A tyrosine on a loop of the target, a restriction endonuclease from Bacteroidota, lay against two helices of the starting design, a 65-residue minibinder. Every structure and effect described here was computed, and none rests on a binding measurement.

Target sequence: MSKIKTIEKLGKNIITSFKKDYNSPKDSNRKYNYQKCLTEKLDEYEEPFTQETINEIVLWKINRYVKIDDEILILLNKIKDTDTEFNKELTREILTKLLKTKGVRIALASTILRFKNPNIYQIIDQRVYRFTHPNGEKFKHTEDAEKTISTYFDYLKRLKEICNEFEIPFAESDRILYLMDKEFNKDYKLK

Starting binder sequence: HHTREERIRVARLRLQAYEEGLSNNEFVRSLTPEEREVLADLPEVPEEEQGYGGPSPEAQLAYLQ

A model of the two together, with the target as the first chain:
Amino acid sequence: MSKIKTIEKLGKNIITSFKKDYNSPKDSNRKYNYQKCLTEKLDEYEEPFTQETINEIVLWKINRYVKIDDEILILLNKIKDTDTEFNKELTREILTKLLKTKGVRIALASTILRFKNPNIYQIIDQRVYRFTHPNGEKFKHTEDAEKTISTYFDYLKRLKEICNEFEIPFAESDRILYLMDKEFNKDYKLK
Amino acid sequence: HHTREERIRVARLRLQAYEEGLSNNEFVRSLTPEEREVLADLPEVPEEEQGYGGPSPEAQLAYLQ
Repeated sequence: MSKIKTIEKLGKNIITSFKKDYNSPKDSNRKYNYQKCLTEKLDEYEEPFTQETINEIVLWKINRYVKIDDEILILLNKIKDTDTEFNKELTREILTKLLKTKGVRIALASTILRFKNPNIYQIIDQRVYRFTHPNGEKFKHTEDAEKTISTYFDYLKRLKEICNEFEIPFAESDRILYLMDKEFNKDYKLK
Repeated sequence: HHTREERIRVARLRLQAYEEGLSNNEFVRSLTPEEREVLADLPEVPEEEQGYGGPSPEAQLAYLQ
């Protein structure tokens, strides 16, 4: 049995208390402050993505370089920051091409999508995944792009269910839930 | 495939650019094509050594050393 304290095990009262602290101005350790200036710039970016936009995101996320084909940029730019509906077929096409790109795995691909539209997409990582799943399980990395895309789609569905149940704003959910996992599971490192 | 020494040099360039306040695109433009390929091939830092946005340039360099 996993010893991971999941959001369902913690329950609504603890989550409400954490959300209150998250919204409170305190020192930098209690708020999402990773690369604050760049994060705010990327959060506010409303122009079409270019290779320069990708450079900002990739260095923000992993300190590396990834060249994105123009075909992928064209597809990404069909996503609008004002969209409210999940376009499954467009998203699948984007992810299929991104996952074939050297240096791109699902965590980075989801990061690119999240900055394109945080109301539809959120970053997948192992901390948020274990925190939102009943047994604290990790997602498995695989070379099968179809399985990886299915895992991400299932994750987004699960995340939306969690956000509705616990009244977490979806557009900030990956950041809020990441900080919760770090707070409540600080004794259980990722492996 | 790139040597450990090549990787350390590029990671130091990243850290220097970061400390000097270069934007990410100013940094990328400052690299040769070969250095950009080295940057693309840097090893993945373990997730527990990162914040949500990923490793700091200092953490990346330390991992290589």

That tyrosine was Y65. Nearby, the binder's first two helices met the target's E52, N55, E56 and L59, while a long binder loop ran past the target's R64 toward W60 and Y178. Each variant was built on the baseline, the best design up to that point, and was compared with it. Its changes were carried forward only if it became the new baseline.

The first variant, V28→A, shortened a side chain in binder helix 2 that rested on the target's N55 and Y65. Predicted affinity decreased sharply. Alanine still reached N55 but lost Y65, suggesting that valine's branched methyl groups filled an important space beside the ring.

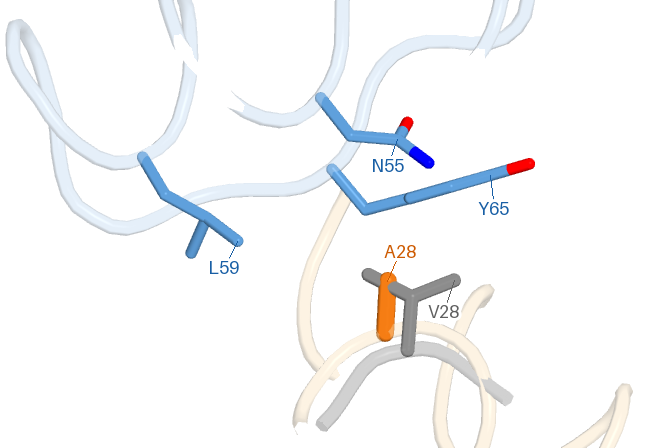
V28→A near the target's N55, L59 and Y65, with the old side chain gray, the new one orange and target residues blue. Dashes in these pictures mark polar contacts in a single prediction; a bond that most other predictions lack is treated as absent in the text.

N24→K, R36→Y and G53→M came together. N24, in helix 2, had hydrogen-bonded to the target's E56 and lain against L59; R36, in helix 3, had leaned on Y65; and loop residue G53 had grazed Y32, Y34, W60 and K61. The set was computed to be highly unfavorable. No reliable binding arrangement emerged, so neither new contacts nor a single cause could be identified.

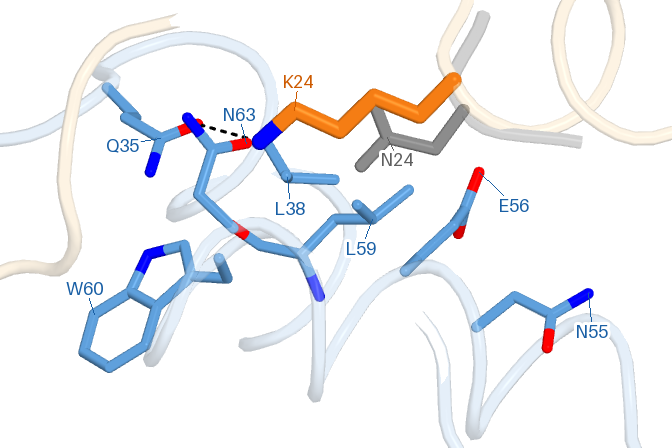
N24→K with the target's N55, E56, L59 and W60.

G51→D added an acid to the long loop, where glycine had only brushed the target's Y178. It was predicted to be harmless, though no improvement. Aspartate met the target's Y34 and formed a salt bridge with K182, gains perhaps offset by the cost of taking a charge out of water.

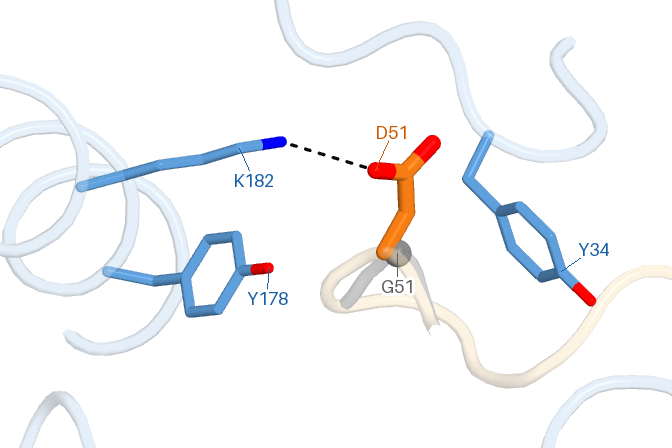
G51→D beside the target's Y34, Y178 and K182.

The next variant combined A40→S, G51→S and S56→Q. A40, in helix 3, had sat on the target's Y65, while the two loop residues had lightly touched Y178 and N63, respectively. Predicted affinity stayed about level. S40 hydrogen-bonded to the backbone of the target's Y65 and Q56 reached Y34, but these contacts brought no net benefit.

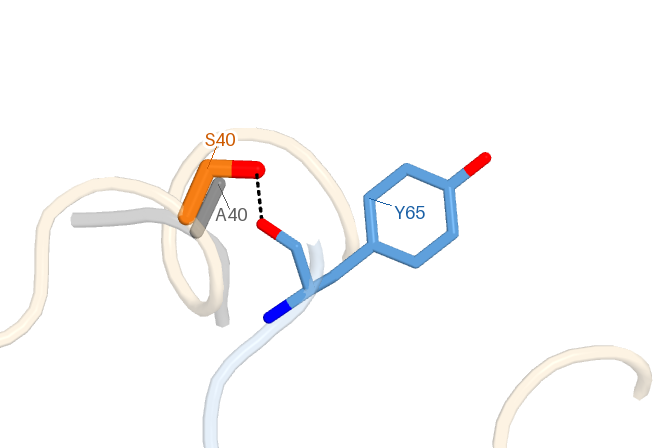
A40→S next to the target's Y65.

E47→M replaced a loop glutamate that lay against the target's L190. The modelled interaction got stronger, and this variant became the baseline. Methionine kept L190 and also reached the target's D125 and R127, while the binder's E48 gained a salt bridge to R127. A flexible, uncharged chain probably sat more easily near the acidic D125 in this arrangement of the loop.

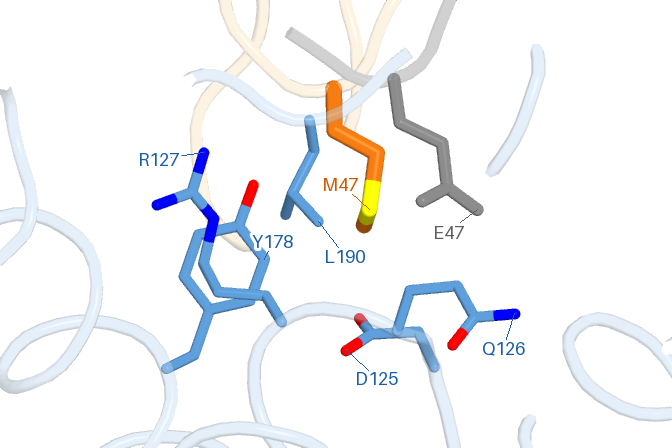
E47→M among the target's D125, R127 and L190.

S56→R lengthened a loop residue that, in this baseline, rested on the target's Y34. The change was expected to reduce affinity. Arginine left Y34 and only skimmed N63, and the binder's Y18 also lost Y34. The long, charged side chain may have fitted poorly where serine had nestled.

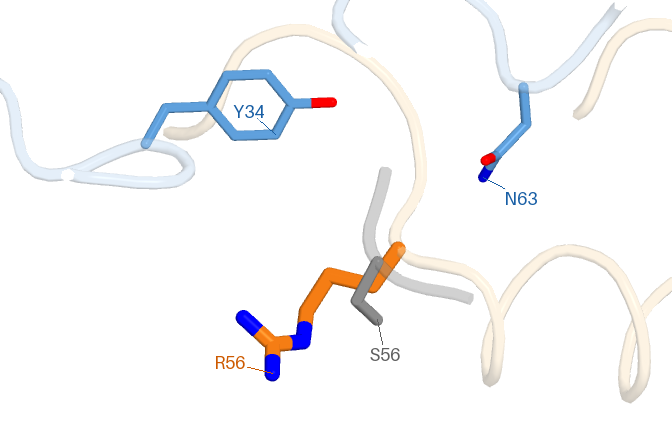
S56→R with the target's Y34 and N63.

A40→G, L42→I and Q60→M altered residues touching the target's Y65, R64 and N63, from helix 3, the loop and helix 4, respectively. Together they were predicted to be harmful. I42 retained the backbone hydrogen bond to R64 and M60 still met N63, but G40 hardly reached Y65. Losing a methyl group and loosening the helix was a plausible cause, though it was not tested alone.

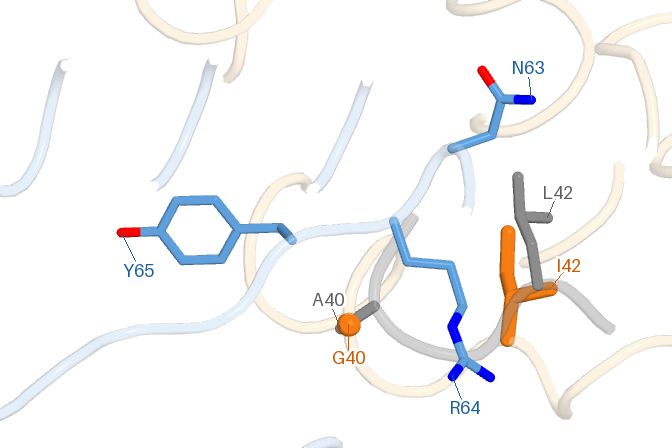
A40→G and L42→I near the target's N63, R64 and Y65.

R7→F, N25→S and G53→Y followed. R7, in helix 1, had no lasting target contact; N25, in helix 2, had hydrogen-bonded to the target's N55 and E52 backbone; and G53 had made a backbone bond to Q35. The combination was computed to be favorable and became the baseline. Y53 lay among the target's Y32, Y34, W60 and Y178 and hydrogen-bonded to Y32, S25 added bonds to E56, and F7 made no steady contact. Filling the aromatic cluster may have helped, as may the new polar bonds, but the credit could not be divided.

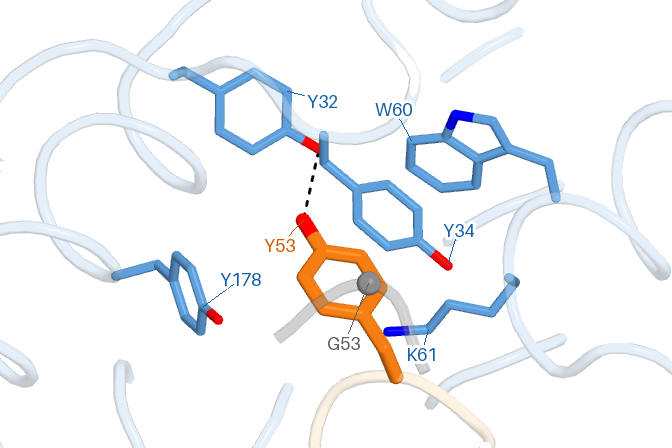
G53→Y among the target's Y32, Y34, W60 and Y178, with the old binder laid onto the new pose.

Y52→L removed a loop ring that lay against the target's I123, D125 and Y178, at a position whose backbone bonded to K61. The modelled interaction got weaker. Leucine kept those contacts and added the target's Y32, D174 and R175, yet the binder's Y53 lost its hydrogen bond to Y32. The flat ring may have held the loop in a shape that leucine could not support.

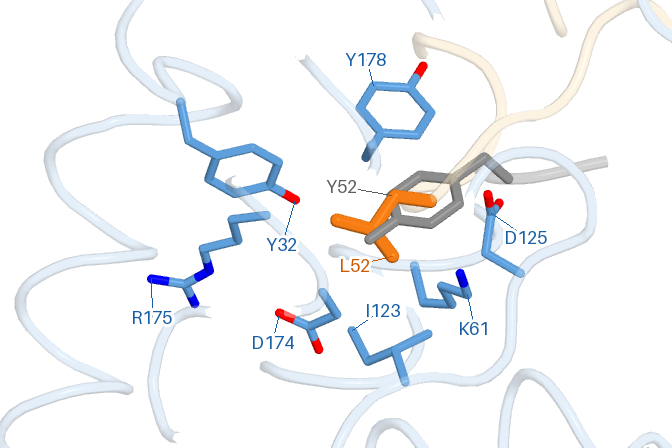
Y52→L with the target's Y32, K61, I123, D125 and Y178.

Another variant joined Y18→H, in helix 1, to the loop changes M47→E and E49→L. Y18 had grazed the target's Q35 and E49 had brushed R127 and Y178, while M47 no longer had a steady partner. Predicted affinity decreased. Of the new residues, only E47 held a contact, with the target's L190. The binder shifted, and its Y52 and Y53 lost hydrogen bonds to the target's K61 and Y32, which might explain the decline.

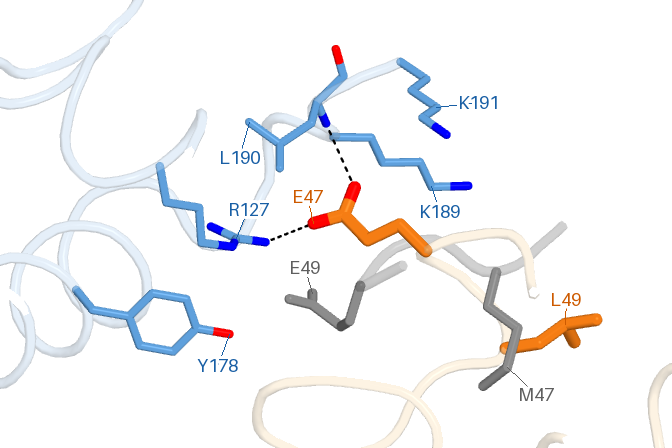
M47→E and E49→L near the target's R127, Y178 and L190.

G51→D was then tried on this baseline, where the glycine just touched the target's D125. The modelled interaction was essentially unchanged. This time aspartate hydrogen-bonded to the target's Y178, so the position seemed to accept an acid without profiting from either set of partners.

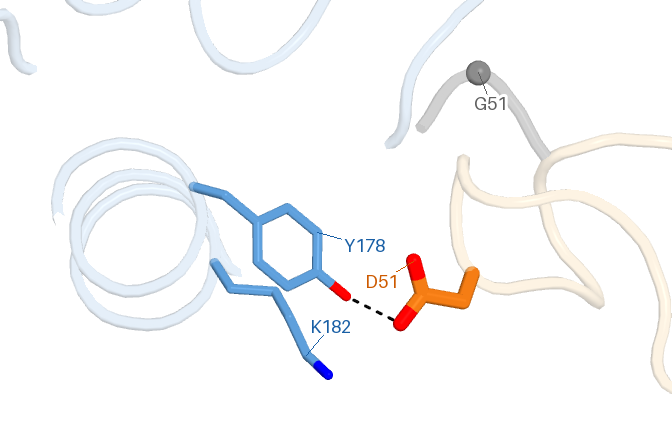
G51→D beside the target's Y178 and K182, with the old binder laid onto the new pose.

P43→E, E48→Q and G51→F all fell in the long loop. P43 had bonded through its backbone to the target's R64, E48 had formed a salt bridge with K189, and G51 had skimmed D125. The trio was expected to reduce affinity greatly. The binder found no dependable placement. Lost proline rigidity, a lost charge or crowding by the new ring could each have contributed.

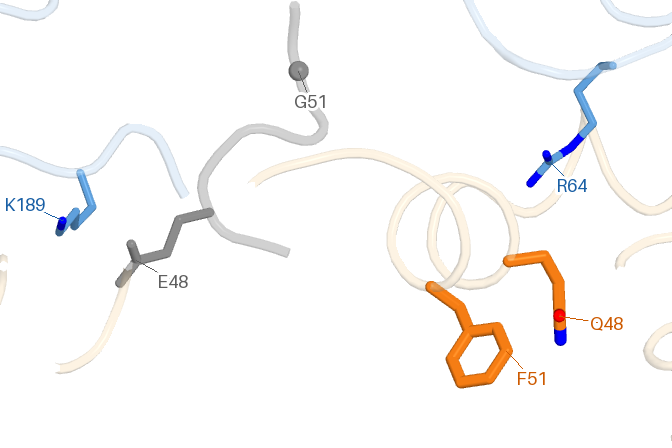
G51→F and E48→Q with the target's R64 and K189, the variant laid onto the earlier design's pose.

F27→Q, in helix 2, was combined with the loop changes P55→N and S56→A. F27 had lightly touched the target's L59, P55 had made a backbone bond to N63, and S56 had grazed N63. This was predicted to be very harmful. The N63 contacts survived, Q27 had no steady partner, and the binder's S25 and R29 loosened their hold on the target's E52. These differences hardly explained so large a loss; the phenylalanine or proline may have supported the binder's own shape.

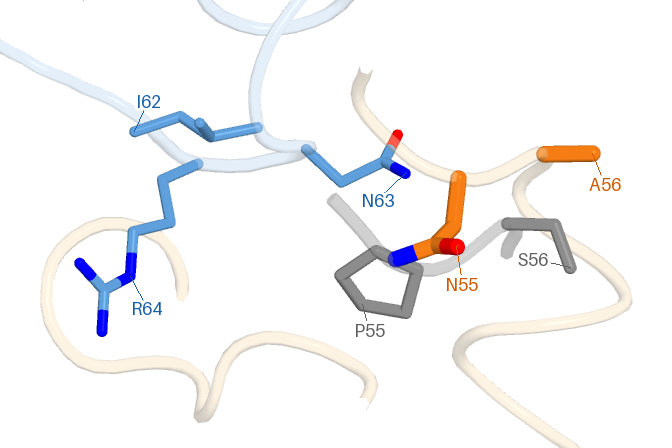
P55→N and S56→A near the target's I62, N63 and R64.

Y18→F, E49→F and Y53→D came next. The first two positions had marginal contacts, with the target's Q35 and with R127 and Y178, whereas Y53 occupied the aromatic cluster. Predicted affinity held roughly steady, and the baseline stayed. The binder shifted, with D53 hydrogen-bonding to the backbone of the target's N33, Y34 and Q35, F18 meeting Y34, and F49 lacking a partner. These contacts may have compensated for the missing ring.

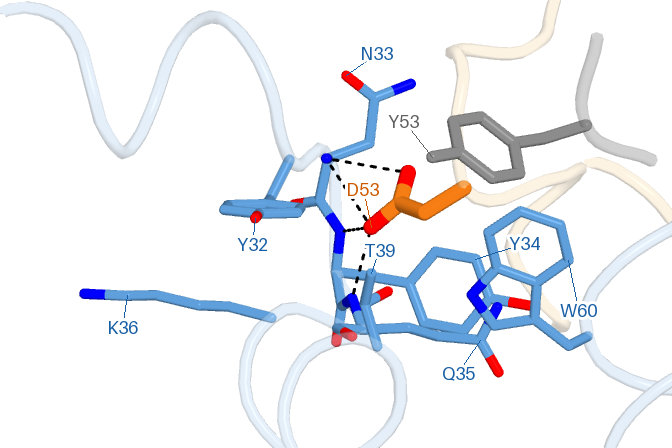
Y53→D with the target's Y32, N33, Y34, Q35 and W60, the old binder laid onto the new pose.

R14→Y, N24→L and Y52→L spanned the site. R14, in helix 1, and N24 had both lain on the target's L59, hydrogen-bonding to N63 and the E56 backbone, respectively; Y52 had rested on I123, D125 and Y178. The modelled interaction got much weaker. Y14 kept both partners, L24 reached the target's L38 but gave up the E56 bond, and the binder's Y53 again lost its bond to Y32. The drop exceeded that for Y52→L alone, suggesting a further cost from one or both helix changes.

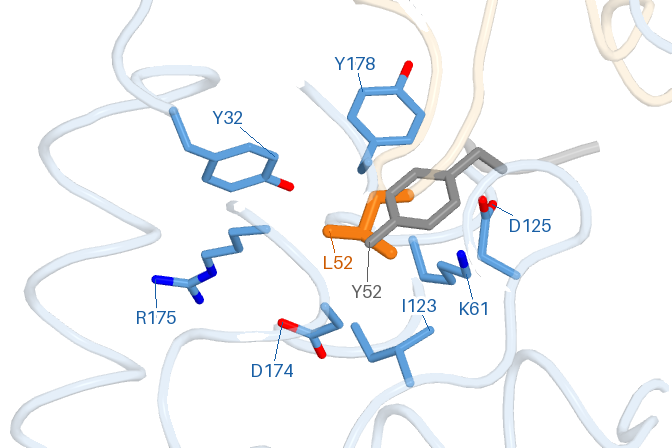
Y52→L among the target's Y32, I123, D125 and Y178.

M47→E, on its own, restored the original glutamate where methionine now had no lasting contact. It was computed to be neutral and was not carried forward. Glutamate found no steady partner either, so methionine's earlier advantage apparently depended on the previous arrangement of the loop.

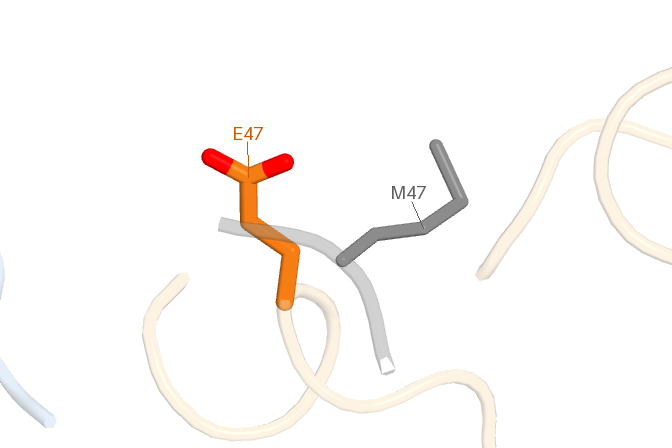
M47→E, with no target residue close enough to be drawn.

E49→L, also alone, removed an acid that only skimmed the target's R127 and Y178. The change was computed to be unfavorable. Leucine made no steady contact, and the binder's P43 and Q60 lost hydrogen bonds to the target's R64. An indirect effect on the loop seemed likely; charge alone was an incomplete explanation, since phenylalanine here had been tolerated alongside other changes.

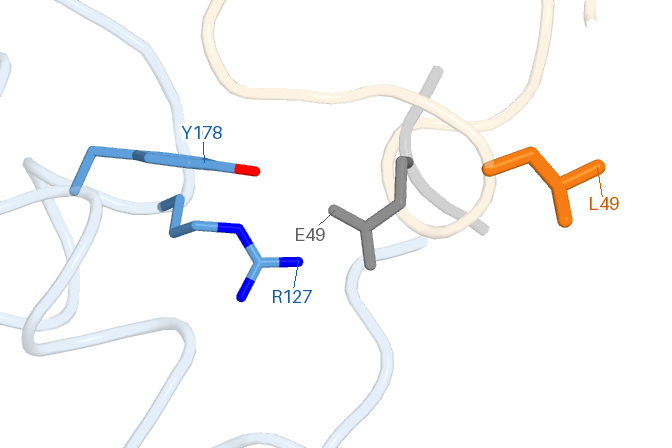
E49→L near the target's R127 and Y178.

L39→Q and A40→V, in helix 3, were combined with E48→Y. L39 and A40 had covered the target's Y65, with L39 also on R64, and E48 had paired with K189. Predicted affinity decreased. Q39 added a hydrogen bond to the target's N63 backbone and V40 reached K102, but Y48 had no steady partner. The lost salt bridge or a poorer fit around Y65 may have outweighed the additions.

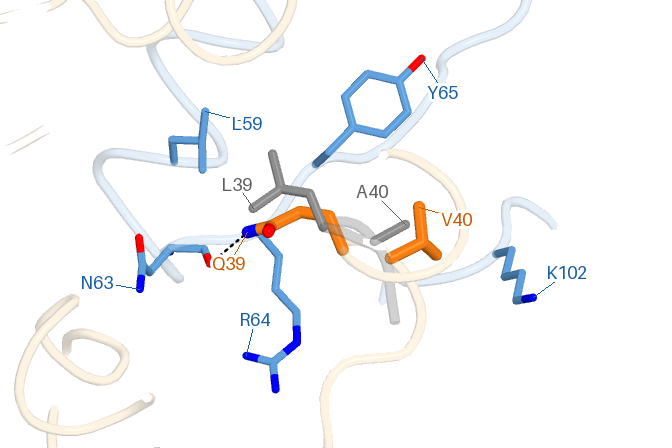
L39→Q and A40→V with the target's N63, R64, Y65 and K102.

The best design overall carried R7→F, N25→S, E47→M and G53→Y. Its predicted affinity was far higher than the starting design's, and its interface was modelled with confidence.

Final binder sequence: HHTREEFIRVARLRLQAYEEGLSNSEFVRSLTPEEREVLADLPEVPMEEQGYYGPSPEAQLAYLQ

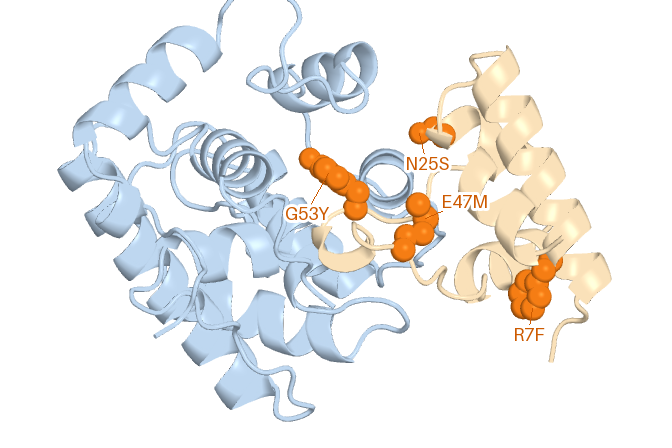
The final complex, with the target pale blue, the binder pale orange and side chains that differ from the start as orange spheres.

The predictions favored close nonpolar cover for the target's Y65, most clearly from the binder's V28, accompanied by L39 and A40. They also favored tyrosine over leucine at binder position 52, against the target's I123 and Y178. Position 53 suited a tyrosine in the aromatic cluster, although aspartate was tolerated in a shifted arrangement. With less direct evidence, they favored small polar side chains at binder positions 24 and 25 facing the target's E56, and retained charge pairs from the binder's R29, D41, E44 and E48 to the target's E52, K102, R105 and K189, respectively.

Binder positions 47 and 51 ultimately allowed some freedom. The predictions argued against shrinking V28, placing leucine at 49 or 52, or placing arginine at 56, and they advised caution with the binder's F27 and loop prolines, which were replaced only in combinations that fared very poorly.